# A nanobody interface on the MTH538 TIR-like domain

The starting design is a nanobody (VHH) set against the MTH538 TIR-like domain from the Bacteroidota/Chlorobiota group. All structures and binding outcomes here are predicted, and none has been measured.

Target sequence: MANRKNVFLSHHSVDEHQIGKLKALLGRKGYEIRNSSIDSTKPNNATSPDYIKSILRPLINWAGTFVCIIGKDTATREWVNWEIKQAHLQGKHIVGVFAHGASDADVPENLNKYGHSLVKWTGDNLINAIEGDTKWCNDDGTSRPNFSGILRSTC

Starting nanobody: QVQLVESGGGLVQAGGSLRLSCAASGSTSGIDLMGWYRQAPGKQRDFLAVILREGYTDYADSVKGRFTISRDNAKNTAYLQMNSLKVEDTAVYYCAAFFTSGRLRSYWGQGTQVTVSS

Predicted structure:
């Protein structure tokens, strides 16, 4: 099992300031962080989906915990869903967290299917989720219905 | 800036082997991934293999079991061991290095020709 302290942050539309705060918090707690902001709407030099996937798979594999930062941008939804499914197929602990301004409607389908935890953006919520907590919450912190086969707890 | 120099290409008979090397120089401390790609005339550049600094790898299905990527982090060098070569492996082979902190950035070598004859 990969080191739980190795964290991959999936963030495609979230403000750099919010990401910086999160990385600072996690760094102070001893987590190693890798993140990639891939602009799938803009071609780069070798820009097939297979090229981008070849980069993401080993990064996700290095992580013990996959964190999906839920934002309002729907243009990256297919990539976010692919990343979550890849993390699931690799047996990773999968955490969702609502970025500022995000709501229940922004939750990716594959997070609903495969996520182990979904929490509001607070340092305690995120740390507890990374450490194995399985709280399944709405954007306002109330308990979210669980229609999956995954064991999830109330908020 | 990062510069990548490929070597080890050439002519080889089908069934044979080649080992490609890619030495990175310059501002290399941030390279997370190194990878190998190829492009045959008139075709798109194909992914072959990639390796993370910690040794995690991914391979294209078409080369899995025949090609092995490795790297020497102290030398900032990636290697591609190519076994059981086929005529369809004939292409220009490119090395790439990726910085994955923040926005993805990539650097590419000029390529090395591999020709597999029957």
């Amino acid at each position: 099992m990969a080191n739980r302290k190795n964290v991959f942050l999936s963030h495609h539309s979230v403000d750099e300031h919010q990401i910086g705060k999160l990385k600072a918090l996690l760094g102070r707690k001893g987590y190693e962080i890798r993140n990639s902001s891939i602009d799938s709407t803009k071609p780069n030099n070798a820009t097939s989906p297979d090229y981008i996937k070849s980069i993401l798979r080993p990064l996700i594999n290095w992580a013990g915990t996959f964190v999906c930062i839920i934002g309002k941008d729907t243009a990256t939804r297919e990539w976010v869903n692919w990343e979550i499914k890849q993390a699931h197929l690799q047996g990773k602990h999968i955490v969702g967290v609502f970025a500022h301004g995000a709501s229940d409607a922004d939750v990716p389908e594959n997070l609903n299917k495969y996520g182990h935890s979904l929490v509001k953006w607070t340092g305690d919520n995120l740390i507890n989720a990374i450490e194995g907590d399985t709280k399944w919450c709405n954007d306002d912190g109330t308990s979210r219905p669980n229609f999956s086969g995954i064991l999830r707890s109330t908020c | 800036q990062v510069q990548l120099v490929e070597s080890g290409g050439g002519l080889v008979q089908a069934g044979g082997s080649l080992r490609l090397s890619c030495a990175a120089s310059g501002s290399t401390s941030g390279i997370d991934l190194m990878g190998w790609y190829r492009q045959a005339p008139g075709k798109q550049r194909d992914f072959l293999a990639v390796i993370l600094r910690e040794g995690y790898t991914d391979y294209a299905d078409s080369v899995k079991g025949r090609f092995t990527i490795s790297r020497d982090n102290a030398k900032n060098t990636a290697y591609l061991q190519m076994n059981s070569l086929k005529v369809e492996d004939t292409a220009v082979y490119y090395c790439a290095a990726f910085f994955t902190s923040g926005r993805l950035r990539s650097y590419w070598g000029q390529g090395t020709q591999v020709t597999v004859s029957s």

Residues are numbered sequentially along each chain. The nanobody lies across a helical stretch of the target, from Y51 to W62. Its framework residues Y37, F47 and W108 meet target Y51 and S54, while L33 of CDR1, V50, L52 and Y56 of CDR2, and F98, T100 and L104 of CDR3 spread along the helix. Nanobody D32 and E54 form salt bridges with target R34, and nanobody D58 pairs with target R57.

Each candidate is compared with its parent, the best design so far.

## Along the target helix

With S106N in CDR3, predicted binding is essentially unchanged. The serine only grazes target Y51, whereas the asparagine hydrogen-bonds to it. Meanwhile nanobody L33 loses contact with target I55, and nanobody L52 with target L59, which may offset the new bond. The parent stays.

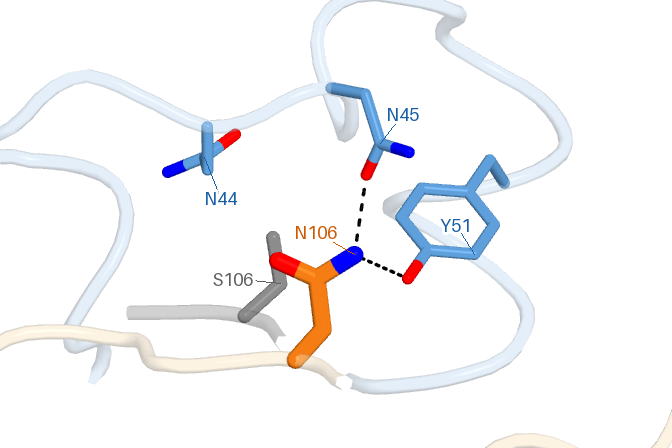
S106N near target N44, N45 and Y51, with the old side chain gray, the new one orange and target residues blue. Throughout, dashed lines are the polar contacts of just the one model drawn; the text goes by what most predictions agree on, which may be fewer bonds.

L52A in CDR2 outperforms the parent in silico. The leucine lies against target R34, P58, L59 and W62, while the alanine just brushes P58. Nanobody R103 gains a salt bridge with target E16, although nanobody Y56 leaves target W62 and nanobody G102 loses its backbone hydrogen bond to target S37. These contacts do not readily explain the gain, but the leucine may have crowded the interface. L52A is carried forward.

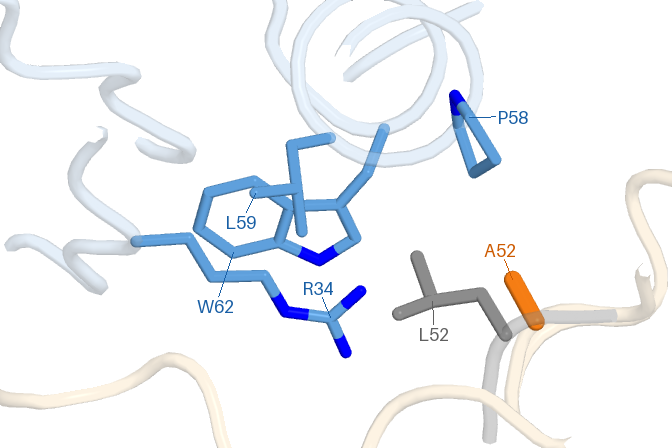
L52A with target R34, P58, L59 and W62.

The next candidate, F98W in CDR3, ranks lower. Tryptophan keeps the phenylalanine's contacts with target Y51 and I55 and adds a hydrogen bond to Y51. The contacts alone do not account for the decline, though the larger ring may fit less comfortably. F98 is retained.

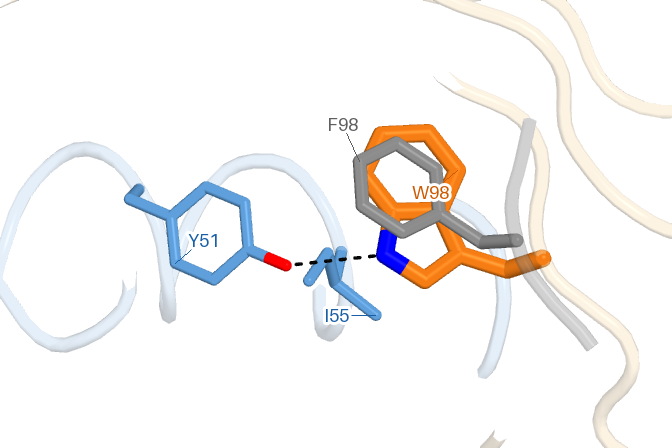
F98W beside target Y51 and I55.

When V50L in CDR2 is combined with R103M in CDR3, the modelled interface deteriorates sharply, and the nanobody can no longer be placed reliably. In the parent, V50 rests on target P58 and R103 pairs with target E16. Leucine adds bulk and methionine removes the charge, so either could be responsible. Neither is kept.

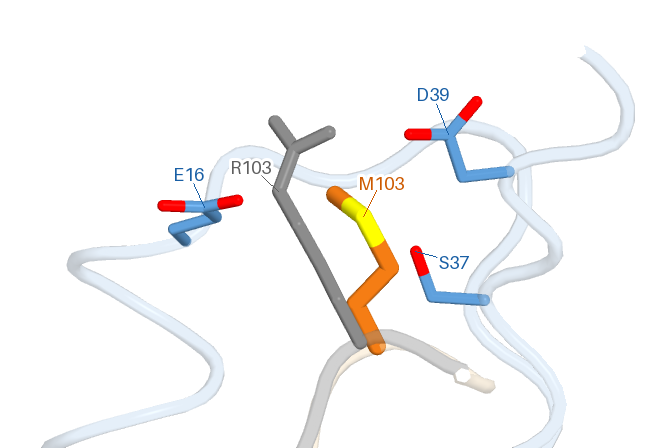
R103M with target E16, S37 and D39.

Mutating CDR1 with D32N and L33F greatly reduces predicted binding, leaving the docking uncertain. The parent's D32 touches target R34 and forms a salt bridge with it, while L33 nestles against target I55, P58 and L59. A neutral amide cannot make that salt bridge, and a phenyl ring may overfill the leucine's space. The two effects cannot be separated, and both mutations are dropped.

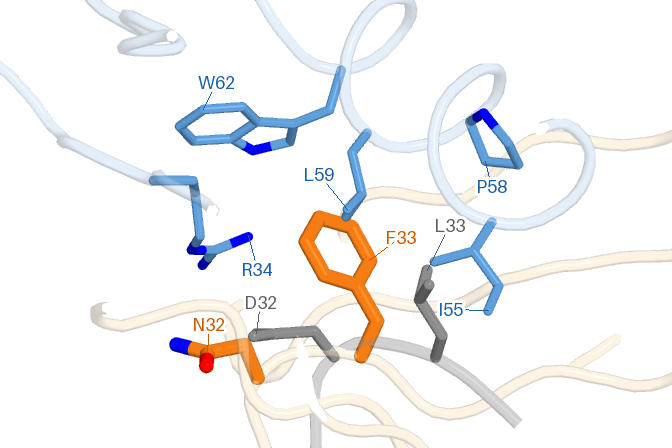
L33F and D32N with target R34, I55, P58, L59 and W62.

## CDR2 and the surface around target P58

Y56K ranks far lower, with no dependable model of the complex. The parent's tyrosine lies against target P58 and N61, and aromatic faces often stack well on proline. Lysine lacks that flat surface and brings a positive charge near target R57, both plausible costs.

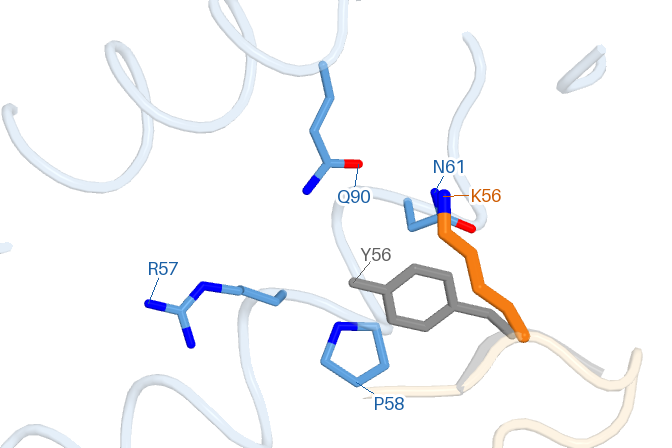
Y56K, laid onto the parent's pose, with target R57, P58, N61 and Q90.

Y56H underperforms by a wide margin in silico and also lacks a settled placement. Histidine is aromatic, but smaller and more polar than tyrosine. Taken with the lysine result, this suggests that covering target P58 and N61 takes a broad, mostly nonpolar ring. Y56 stays.

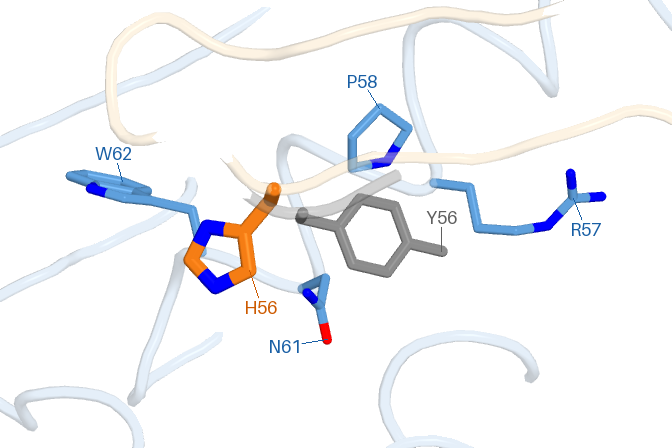
Y56H with target R57, P58, N61 and W62.

For D58A, predicted binding is much reduced. The aspartate forms a salt bridge with target R57, which alanine cannot do, and the candidate finds no convincing orientation. Because this is a single mutation, it supports the inference that the charge pair helps position the nanobody. D58 is retained.

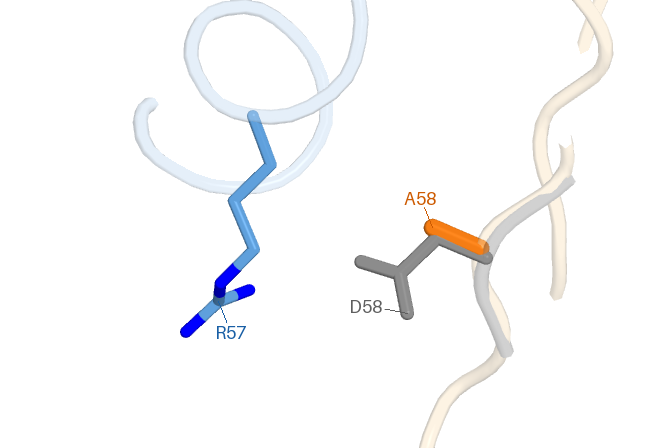
D58A, laid onto the parent's pose, with target R57.

## The patch around target I55 and L59

The modelled interface deteriorates markedly with L33G in CDR1. Leucine bridges target I55, P58 and L59, whereas glycine has no side chain and keeps no consistent hold on the target. The nanobody moves, losing the salt bridge from its D58 to target R57, the nonpolar contact of its D32 with target R34, and that of its F98 with target Y51. L33 appears to seat the surrounding interface, and it stays.

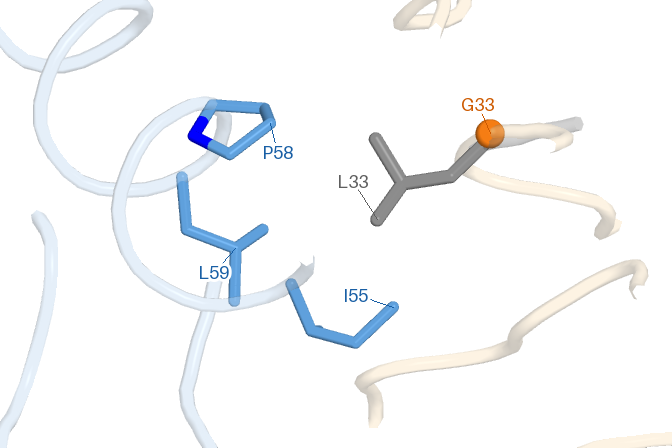
L33G with target I55, P58 and L59.

F98R in CDR3 ranks far below the parent and yields no trustworthy complex. Arginine replaces a nonpolar ring against target Y51 and I55 with a flexible, charged group that is costly to bury. Together with F98W, this suggests a site suited to both the size and the nonpolar character of phenylalanine, which is kept.

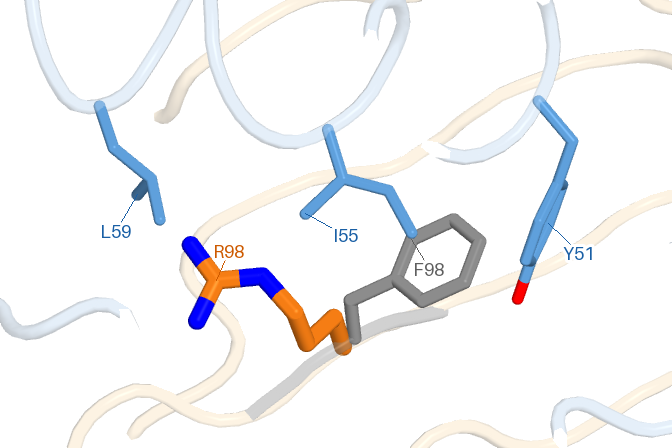
F98R, laid onto the parent's pose, with target Y51, I55 and L59.

T100D, also in CDR3, underperforms badly in silico, and its position on the target is unresolved. The threonine touches target L59, and its backbone hydrogen-bonds to that of target N35. Although target R34 is nearby, a carboxylate is probably a poor neighbour for the leucine. The mutation is dropped.

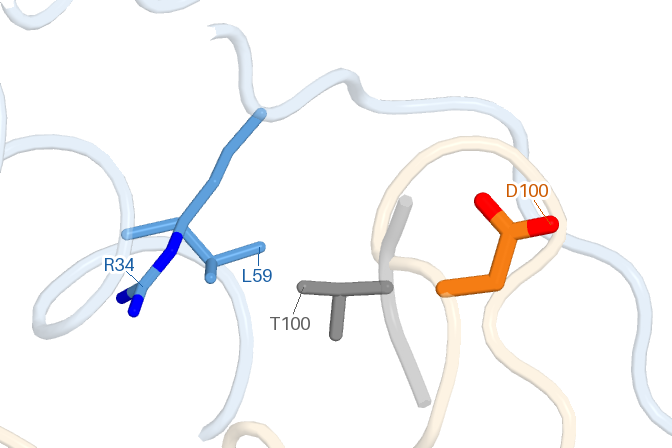
T100D near target R34 and L59.

With T100V, predicted binding is improved. Valine has nearly the shape of threonine, with a methyl in place of the hydroxyl. It keeps the contact with target L59 and also meets target R34. The backbone bond to target N35 disappears, and nanobody D32 no longer leans on R34, though their salt bridge persists. Both mutations at position 100 point to a preference for a nonpolar side chain. T100V joins the parent.

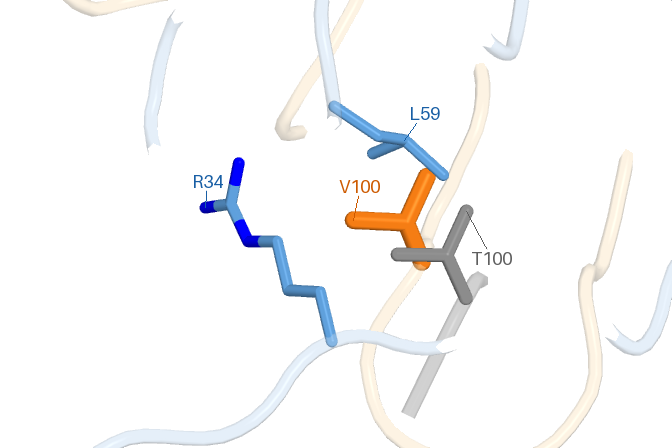
T100V near target R34 and L59.

## The target's strand and loop, R34 to D39

A candidate pairing D32E in CDR1 with L104I in CDR3 ranks higher. The longer glutamate keeps the salt bridge with target R34 and also lies along that residue. L104 touches target I38 and I55; isoleucine extends this to S37 and L59, and its backbone hydrogen-bonds to the backbones of target S37 and D39.

Elsewhere, nanobody L33 gains contact with target L59 and the backbone of nanobody G102 bonds to target N35, while nanobody E54 loses contact with target W62. This comparison cannot divide the credit between the mutations, and both are carried forward.

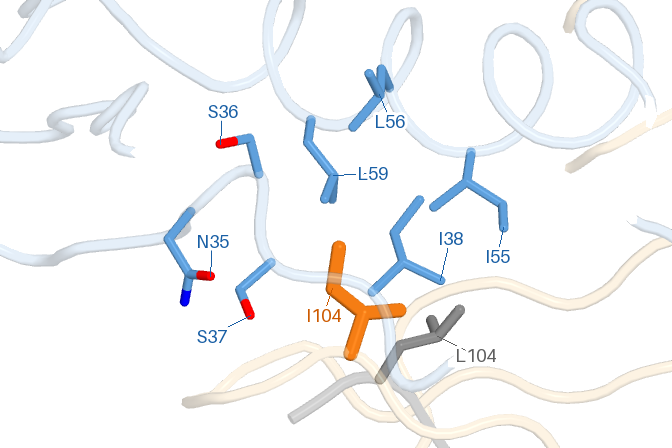
L104I with target N35, S36, S37, I38, I55, L56 and L59.

I104M reduces predicted binding. Methionine reaches only target I38 and I55, as leucine did, and the backbone bonds to S37 and D39 vanish. So do the links from nanobody L33 to target L59 and from nanobody G102 to target N35. Since E32 is still present, the isoleucine evidently matters in its own right. Its branch at the beta carbon favors an extended backbone, which may help CDR3 pair with the target loop. I104 stays.

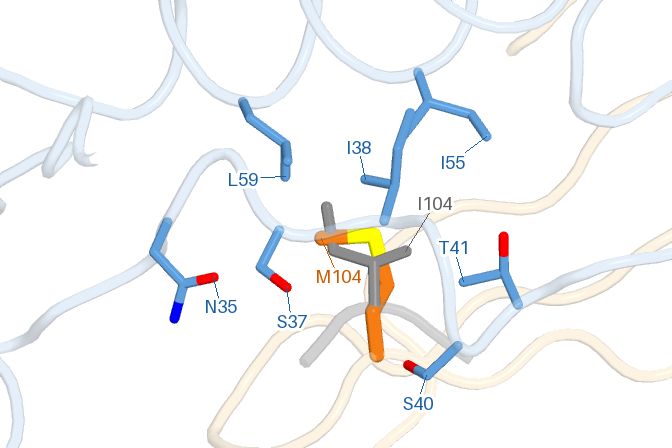
I104M with target N35, S37, I38, S40, T41, I55 and L59.

L33G, now applied to this later parent, underperforms in silico. The leucine's contacts with target I55, P58 and L59 are lost, and the nanobody again repositions. Its E54 gains a salt bridge with target R34 and touches target W62, but its R53 brings a like charge close to R34. Nanobody E32 stops lying along R34, F98 leaves target Y51, and I104 loses its backbone bond to target S37. The penalty is smaller than before, perhaps because the intervening mutations support the interface, but L33 is retained.

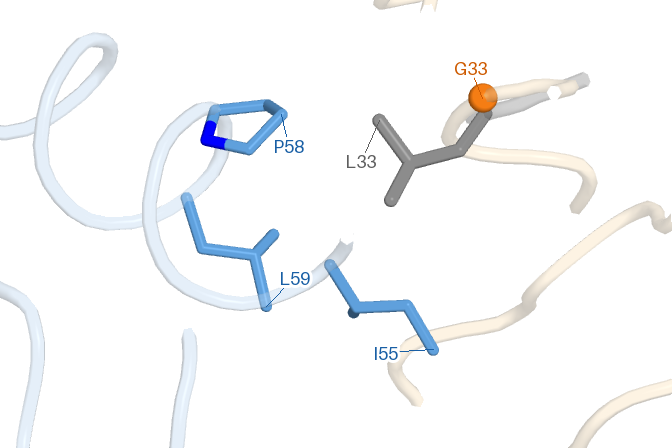
L33G in the later parent, with target I55, P58 and L59.

## What the target asks of a binder

The best design carries D32E, L52A, T100V and L104I. It ranks far higher than the start, and its interface is predicted with confidence.

Final nanobody: QVQLVESGGGLVQAGGSLRLSCAASGSTSGIELMGWYRQAPGKQRDFLAVIAREGYTDYADSVKGRFTISRDNAKNTAYLQMNSLKVEDTAVYYCAAFFVSGRIRSYWGQGTQVTVSS

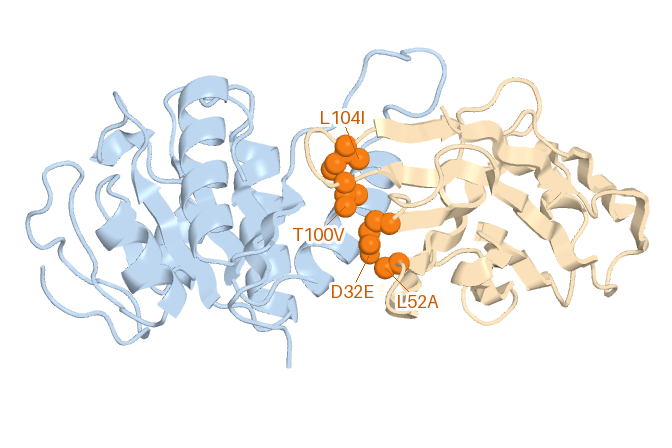
The final complex, with the target pale blue, the nanobody pale orange and side chains that differ from the start as orange spheres.

The predictions favor closely fitted nonpolar side chains over target Y51, I55, P58 and L59: nanobody leucine at 33, phenylalanine at 98, valine at 100 and a broad tyrosine ring at 56, with a small alanine at 52. Nanobody V50 and the framework aromatics Y37, F47 and W108 complete that surface. Around it, the favored design has acidic residues at 58 and 32 facing target R57 and R34, and isoleucine at 104, whose backbone pairs with the target loop.

They disfavor charge at binder positions 56, 98 and 100, histidine at 56, tryptophan at 98, methionine at 104, and removal of the L33 side chain or the D58 carboxylate. An added hydrogen bond to target Y51 brings no predicted gain in either candidate that makes one, so fit appears to be a better guide than the number of contacts.